# Side-chain swaps in a minibinder against a putative dihydroneopterin aldolase

The target is a putative dihydroneopterin aldolase from Ferrimicrobium.

Target sequence: MSDVIEIARIELMTHVGLTEAERSTPQPIVIGIRLILDIERGQRDYLGATFDYAVIDRVIPTALMPAPRLLETLAERIIDGIVRDADCTRVDTIEVSVTKCKPPLELICDGVTVTLATQLRDDSAAAQS

Starting binder sequence: NEEERIIEVLKIIMYAYFAFYGPPSEARAEKLRKALKRAKKHFSREELEEILEEFLAEMDEEDREDFIEKIMELFDEV

Folding the sequences together gives this model.
């Protein structure tokens, strides 16, 4: 697990939340996606050597409908969508973070972030070749 | 195909949320405009409005009407 593709700070407004107040007004969220993978390095300059992250343009809209209640649900939907719609054969781990920029807390903070990670390959089992 | 049509509507909703409720962003406004321009090739005005009503059914009724009205005004302009 040495190479990483990161799609950083996907900024959205959406109706994510548990309370009716949160769900009645669009909330600012930030999504980050990290893929830990094997990028085919060297003398080829072509899409097949890497991960086609353009799939995110369809995964994110799909994950937002219907509007999830939990940030964890949104993160899980994004992971599942990547696995469903993309070629993940080179991918070891998908990590998705979702930040609620205005959490319902009295404390002043930059947000609450949930991070989920799914391991697609077990390095101890996949070390050959 | 029908899956691609649904994804395009979802993109419109996503870009519209940002354009109407988020901080000003020319890049996001352009993405909304381009998505609506593509939609003209695949949906009648009535079809798009009906699909938006279905997808946004959980939204407060008054806010939903305003949101969809703004989308359809832009649809007419592009």
């Amino acid at each position: 697990m040495s190479d990483v593709i990161e799609i950083a700070r996907i900024e959205l407004m959406t109706h994510v939340g548990l309370t009716e107040a949160e769900r009645s007004t669009p909330q600012p969220i930030v999504i980050g996606i990290r893929l830990i993978l094997d990028i085919e390095r060297g003398q080829r300059d072509y899409l097949g050597a890497t991960f086609d992250y353009a799939v995110i343009d369809r995964v994110i809209p799909t994950a937002l409908m219907p509007a999830p209640r939990l940030l964890e649900t949104l993160a899980e939907r994004i992971i599942d969508g990547i696995v469903r719609d993309a070629d993940c054969t080179r991918v070891d781990t998908i990590e998705v973070s979702v930040t609620k920029c205005k959490p319902p807390l009295e404390l002043i903070c930059d947000g609450v972030t949930v991070t989920l990670a799914t391991q697609l390959r077990d390095d101890s089992a996949a070390a050959q070749s | 195909n029908e899956e691609e049509r649904i994804i395009e509507v979802l993109k419109i909703i996503m870009y519209a949320y940002f354009a109407f409720y988020g901080p000003p962003s020319e890049a996001r406004a352009e993405k909304l405009r381009k998505a609506l321009k593509r939609a003209k090739k695949h949906f009648s005005r009535e079809e798009l409005e009906e699909i938006l009503e279905e997808f946004l059914a959980e939204m407060d009724e008054e806010d939903r009407e305003d949101f969809i009205e703004k989308i359809m005004e832009l649809f007419d302009e592009v």

All structures and binding effects described here are computed predictions, not experimental measurements.

1. Owing to I7L, the complex is predicted to strengthen. Ile7, in the binder's first helix, rests against the target's Arg58; leucine keeps that contact and also reaches Pro61. Moving the branch one carbon out from the backbone probably suits both the binder's helix and this patch of the target. Elsewhere, binder Tyr17 gains a hydrogen bond to target His15, and binder Lys11 leaves target Asp57. The I7L variant becomes the reference, the design against which the next swap is judged.

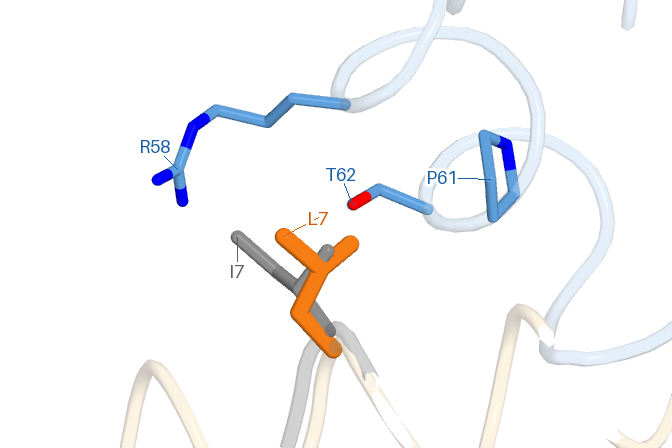
The I7L swap, with the old side chain in gray, the new one in orange, and target Arg58, Pro61 and Thr62 in blue. Here and below, any dashes link polar atoms that lie close in one sampled model; a bond that most other predictions lack is treated as absent in the text.

2. Think of Y17M as a large upgrade to predicted binding. Tyr17, further along the same binder helix, lies against the target's Met13, His15 and Pro26. Methionine keeps these neighbors and gives up the hydrogen bond to His15, so that bond appears dispensable. My reading is that a slim, flexible chain settles among them more comfortably than a rigid ring. Met17 joins Leu7 in the reference.

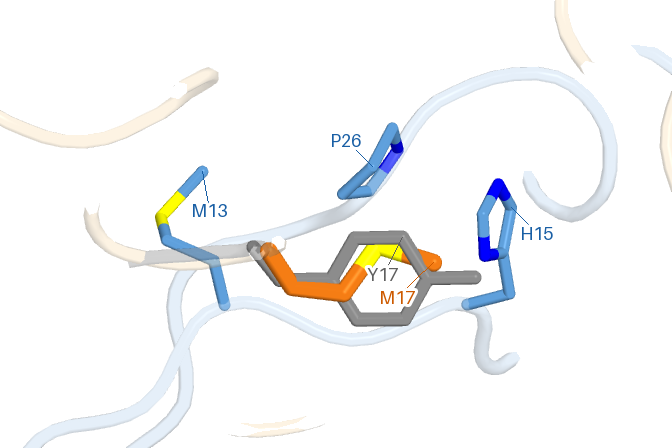
The Y17M swap beside target Met13, His15 and Pro26.

3. Applied to the reference, E3W is predicted to disfavor binding. Binder Glu3, near the start of the first helix, forms a salt bridge with target Arg58 in the starting design, but has no lasting partner in the current reference. Tryptophan finds none either, and binder Phe55 loses touch with target Met65. Trading a charge near the arginine for an unengaged ring may be the cost, though the local contacts do not establish it. Glu3 stays.

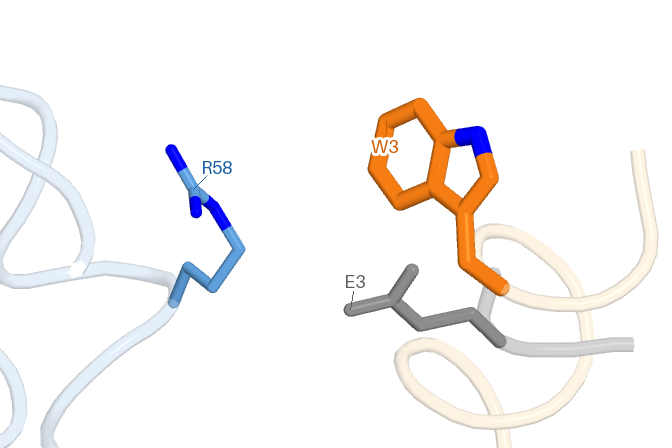
The E3W swap with target Arg58.

4. Predicted binding to the target under Y21A is severely impaired. Tyr21, at the far end of the binder's first helix, lays its ring against target Pro26, a favorable pairing of aromatic and proline rings. Alanine touches only target Met13, while binder Phe18 loses its own contact with that methionine. A methyl group seems too short to cover this surface, and the tyrosine is kept.

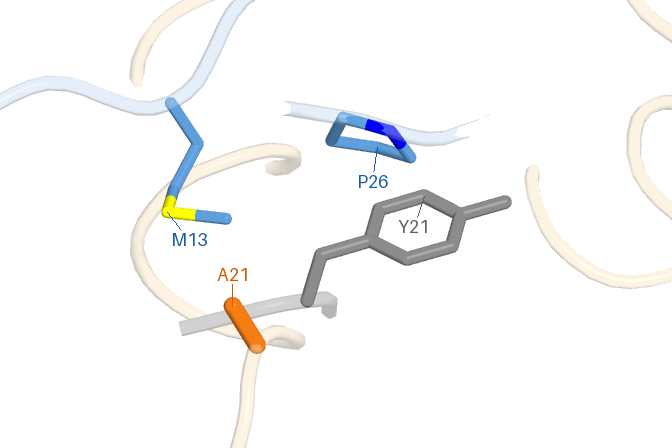
The Y21A swap near target Met13 and Pro26.

5. The predicted interaction between the target and the G22F/L56W variant suffers greatly. Binder Gly22, in the loop after the first helix, only grazes target Met13, and Leu56, in the third helix, only grazes target Met65. With large aromatics at both positions, the binder cannot be placed reliably, so there are no new contacts to read. Crowding or the loss of glycine's backbone freedom could be responsible, but neither swap can be blamed alone. Both are dropped.

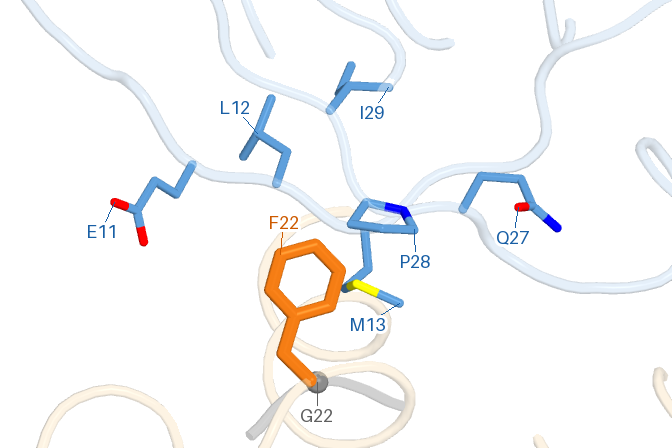
The G22F swap, laid onto the earlier design's pose, near target residues including Leu12, Met13 and Pro28.

6. Owing to I13P, the modelled complex weakens sharply. Binder Ile13 makes only a glancing contact with target Met65, but it sits in the middle of the first helix, and the proline variant has no trustworthy docked arrangement. Proline lacks the backbone NH that a helix needs, so it probably distorts the scaffold presenting the interface side chains. The reference keeps Ile13.

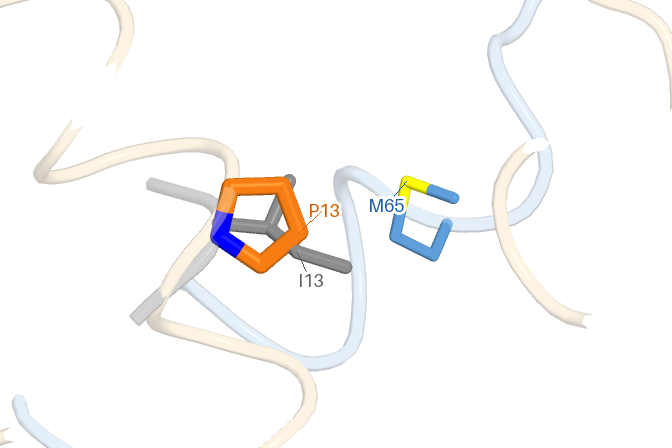
The I13P swap, laid onto the earlier design's pose, with target Met65.

7. Think of L7H as a downgrade to predicted binding. Binder Leu7 spans the target's Arg58 and Pro61. Histidine stays against Arg58 and hydrogen-bonds to it, but lets go of Pro61, while binder Leu10 picks up target Thr62. The new bond apparently does not repay the loss of an aliphatic side chain, perhaps because water competes well for such polar groups. Leu7 is retained.

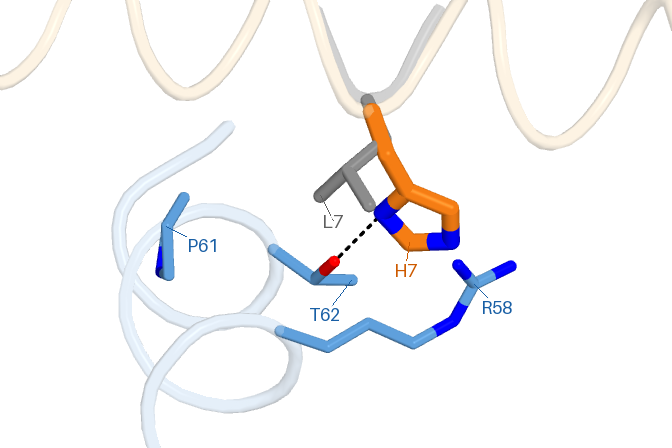
The L7H swap with target Arg58, Pro61 and Thr62.

8. Applied to the reference, L10V strongly disfavors binding in the prediction. Leu10, in the binder's first helix, nestles against target Pro61 and Met65, and valine touches the same residues. Around it, binder Ile13 closes on Met65 and Leu7 slips off Pro61. I suspect that the shorter valine, which is also a poorer helix former, fills the space less well and makes its neighbors adjust. The swap is discarded.

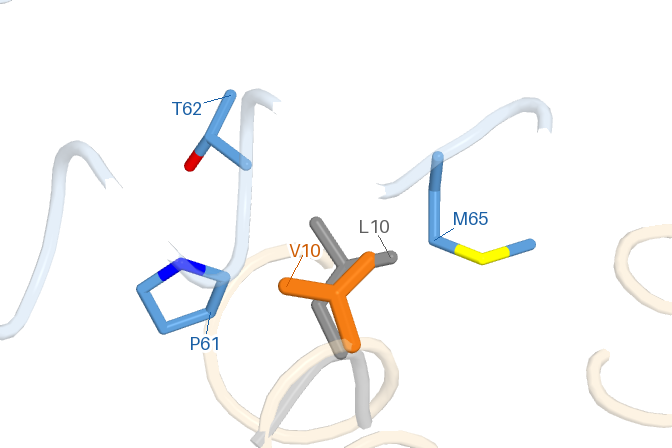
The L10V swap with target Pro61, Thr62 and Met65.

9. Binding to the target under L7F is expected to be badly impaired. Where the binder's leucine meets target Arg58 and Pro61, phenylalanine meets Arg58 and Asp57. The ring seems to be steered away from the nonpolar proline toward a carboxylate, a poor partner for it. Together with the isoleucine and histidine results, this suggests that leucine's shape matters here as well as its hydrophobicity. Leu7 remains.

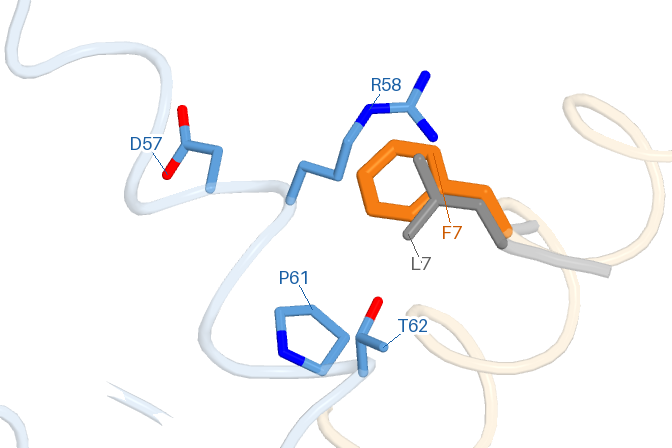
The L7F swap among target Asp57, Arg58, Pro61 and Thr62.

10. The predicted interaction between the target and the E58P variant is essentially unaffected. Binder Glu58, in the loop after the third helix, forms a salt bridge with target Arg23, whereas proline holds no persistent contact. The bridge therefore seems to be worth little, as is common for charge pairs exposed to water, and this loop accepts a proline where the first helix did not. With no clear gain, the reference stands.

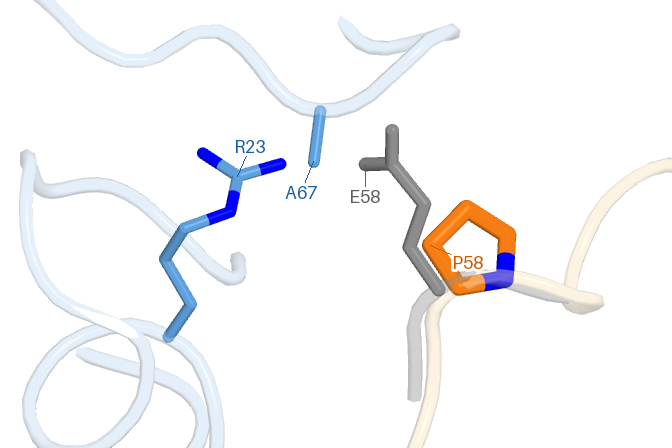
The E58P swap with target Arg23 and Ala67.

11. Owing to I13L, the complex is computed to weaken. In the binder's first helix, leucine turns Ile13's slight brush with target Met65 into a proper contact, while the salt bridge from binder Glu58 to target Arg23 disappears. Since trial 10 lost that bridge at no evident cost, these contacts do not readily explain the decline. Ile13 is kept.

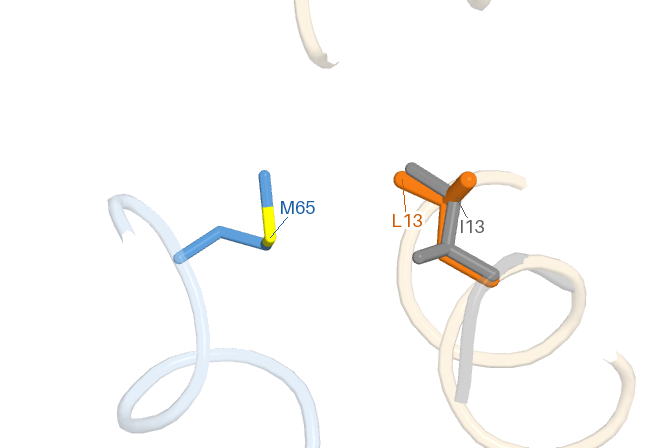
The I13L swap next to target Met65.

12. Think of M17V with Y21W as a major downgrade to predicted binding. In the reference, binder Met17 covers the target's Met13, His15 and Pro26, and Tyr21, one helical turn away, also leans on Pro26. Shortening one while enlarging the other leaves the model without a dependable binding mode. The shape of this shared patch is plausibly spoiled, but the individual effects cannot be separated. Neither swap goes forward.

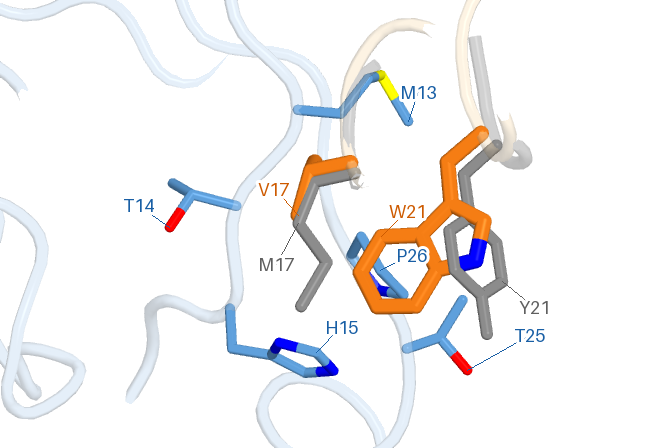
The M17V and Y21W swaps, laid onto the earlier design's pose, near target residues including Met13, His15 and Pro26.

13. Applied to the reference, E58D is roughly binding-neutral in the prediction. Aspartate keeps the negative charge in the binder's loop, but the shorter side chain does not sustain the salt bridge to target Arg23. Binder Phe55 also parts from target Met65. Neither loss seems to matter much, which agrees with the proline result and makes the Phe55 contact a doubtful explanation for trial 3. Glu58 stays in place.

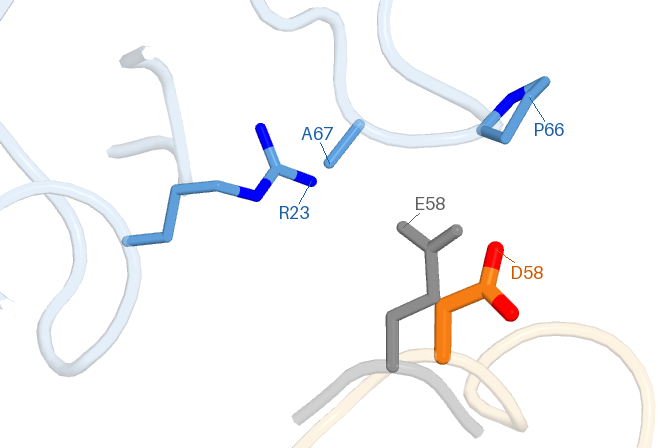
The E58D swap with target Arg23, Pro66 and Ala67.

14. Modelled binding to the target under M17I is heavily impaired. Isoleucine touches the same target residues as binder Met17, namely Met13, His15 and Pro26, but binder Met59, in the loop after the third helix, loses its contact with His15. A side chain branched close to the backbone probably cannot adapt as methionine does. Tyrosine also fared much worse than methionine here, so flexibility and fit look more important than simply being hydrophobic. Met17 is retained.

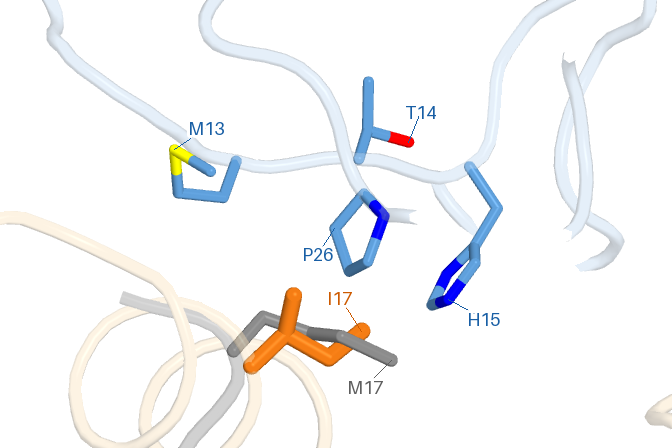
The M17I swap with target Met13, Thr14, His15 and Pro26.

15. The interaction between the target and the F18N/A19V variant is predicted to benefit. Phe18, in the binder's first helix, lies across Glu11, Leu12 and Met13 of a target strand. Asparagine keeps the Leu12 contact and hydrogen-bonds to the backbone of Met13, a natural job for a small amide beside a strand. Binder position 19 has no regular target contact as alanine or valine, and binder Leu7 drifts off target Pro61. The hydrogen bond is an attractive explanation, but valine could contribute through the binder's own structure. Both swaps enter the reference.

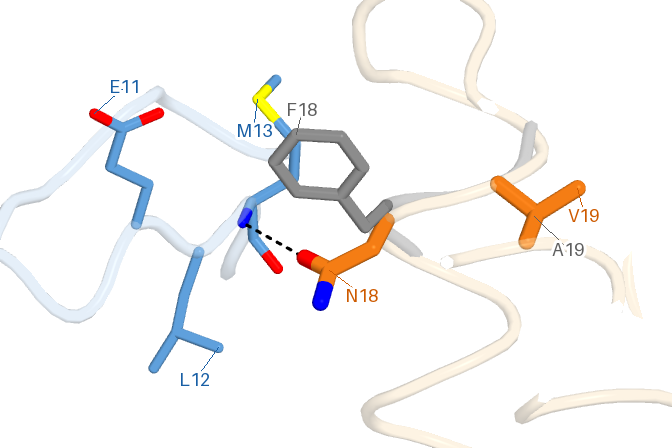
The F18N and A19V swaps with target Glu11, Leu12 and Met13.

16. Owing to N18M, the predicted complex weakens. Methionine preserves binder Asn18's contact with target Leu12 but cannot reproduce its hydrogen bond to the Met13 backbone. Arg28, in the binder's second helix, also exchanges its hydrogen bond to the backbone of target Glu11 for a salt bridge with that residue. With Val19 unchanged, this comparison supports asparagine in its own right and suggests that the strand rewards bonds to its backbone. Asn18 stays.

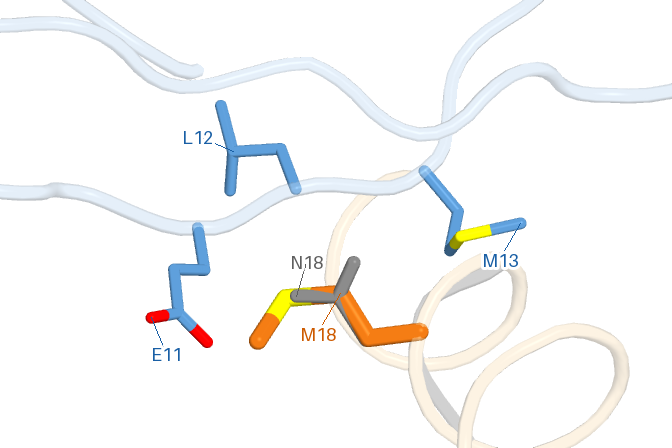
The N18M swap beside target Glu11, Leu12 and Met13.

17. Think of L56F as a downgrade to computed binding. Leu56, in the binder's third helix, just skims target Met65. Phenylalanine makes fuller contact with it, and the salt bridge from binder Glu58 to target Arg23 is lost. As in trial 11, more contact with Met65 accompanies a poorer result. The ring may nudge the binder out of position, but the contacts leave the cause open. Leu56 is kept.

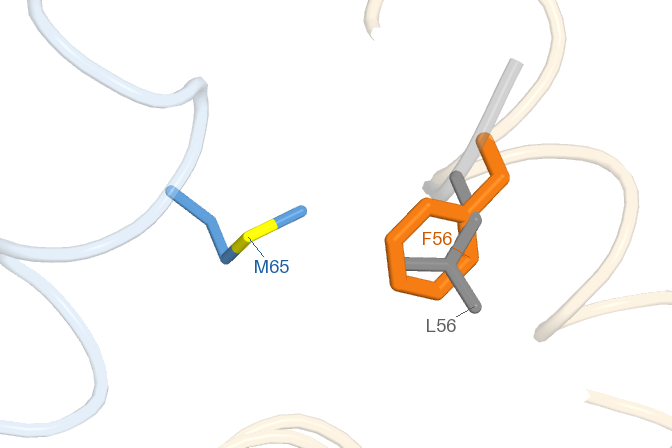
The L56F swap next to target Met65.

18. Applied to the reference, E58K is expected to disfavor binding. Lysine in this binder loop loses the salt bridge to target Arg23 and finds no stable replacement, and the neighboring binder Met59 comes away from target His15. Proline and aspartate lost the bridge without penalty, so the likelier problem is a positive charge near the arginine, perhaps unsettling the loop. The reference keeps Glu58.

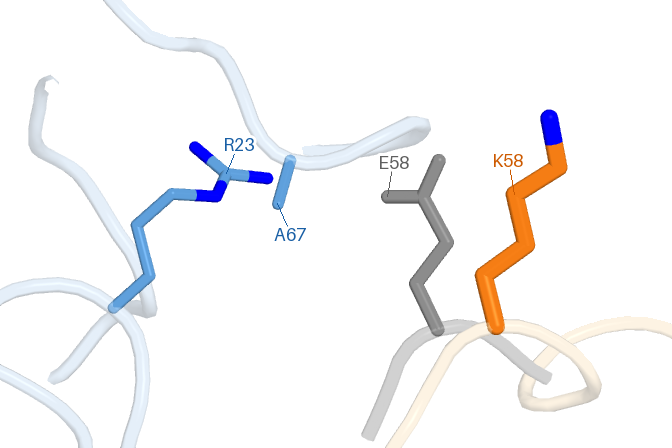
The E58K swap with target Arg23 and Ala67.

19. Binding to the target under Y21I with G22W is predicted to be greatly impaired. Isoleucine retains binder Tyr21's partners, now the target's Met13 and Pro26. Tryptophan, replacing the loop glycine that scarcely reached Met13, settles against target Met13 and Pro28. Binder Arg28, however, loses its hydrogen bond to the backbone of target Glu11. Bulk in the loop may displace the start of the second helix, or the tyrosine ring may be missed; this trial cannot tell which. Both swaps are left behind.

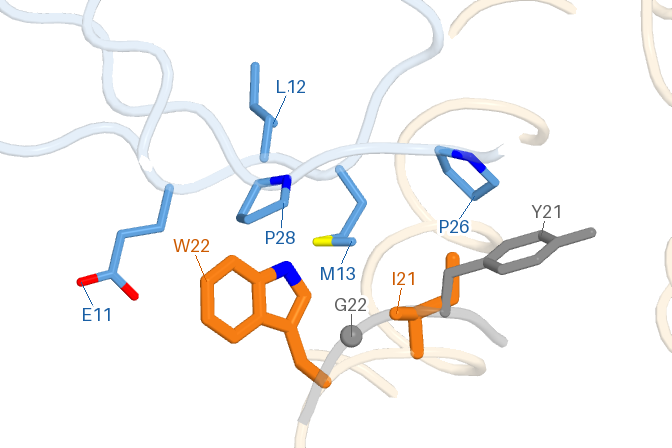
The Y21I and G22W swaps with target Glu11, Leu12, Met13, Pro26 and Pro28.

The best design overall is the one from trial 15, carrying I7L, Y17M, F18N and A19V. It is predicted to bind far better than the starting design, and its interface is modelled with confidence.

Final binder sequence: NEEERILEVLKIIMYAMNVFYGPPSEARAEKLRKALKRAKKHFSREELEEILEEFLAEMDEEDREDFIEKIMELFDEV

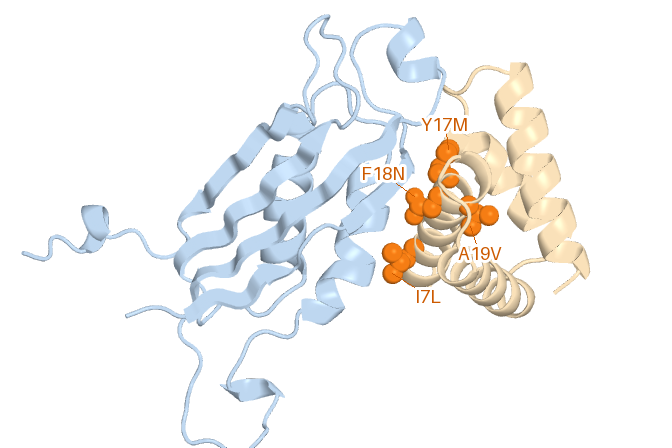
The final complex, with the target in pale blue, the binder in pale orange, and side chains that differ from the start as orange spheres.

The predictions favor a binder whose first helix is unbroken and carries closely fitted side chains along one face. Against the target's helix and the loop after it, they favor leucine at binder position 7, on Arg58, and at position 10, on Pro61, Thr62 and Met65. Binder Met14 contacts target Leu12, Pro61 and Leu64, though it was never varied. Further along, they favor a flexible methionine at 17 among target Met13, His15 and Pro26, and a tyrosine at 21 over Met13 and Pro26.

Along the target's strand, the preferred design makes hydrogen bonds to the backbone, from binder Asn18 to Met13 and from the untested binder Arg28 to Glu11. Val19 accompanies Asn18, but its own contribution is unknown. The salt bridge from binder Glu58 to target Arg23 looks optional, while binder Glu3, paired with target Arg58 in the final model, is preferred to tryptophan.

The predictions argue against proline within the first helix, rings at binder position 7, valine at 10, isoleucine at 17, alanine at 21 and lysine at 58. Pressing harder on target Met65 from binder positions 13 or 56 also fares worse. Large aromatics in place of binder Gly22 deserve caution, although they were tried only alongside other swaps. Overall, this target appears to reward shape fit and well-placed bonds to its backbone more than added bulk.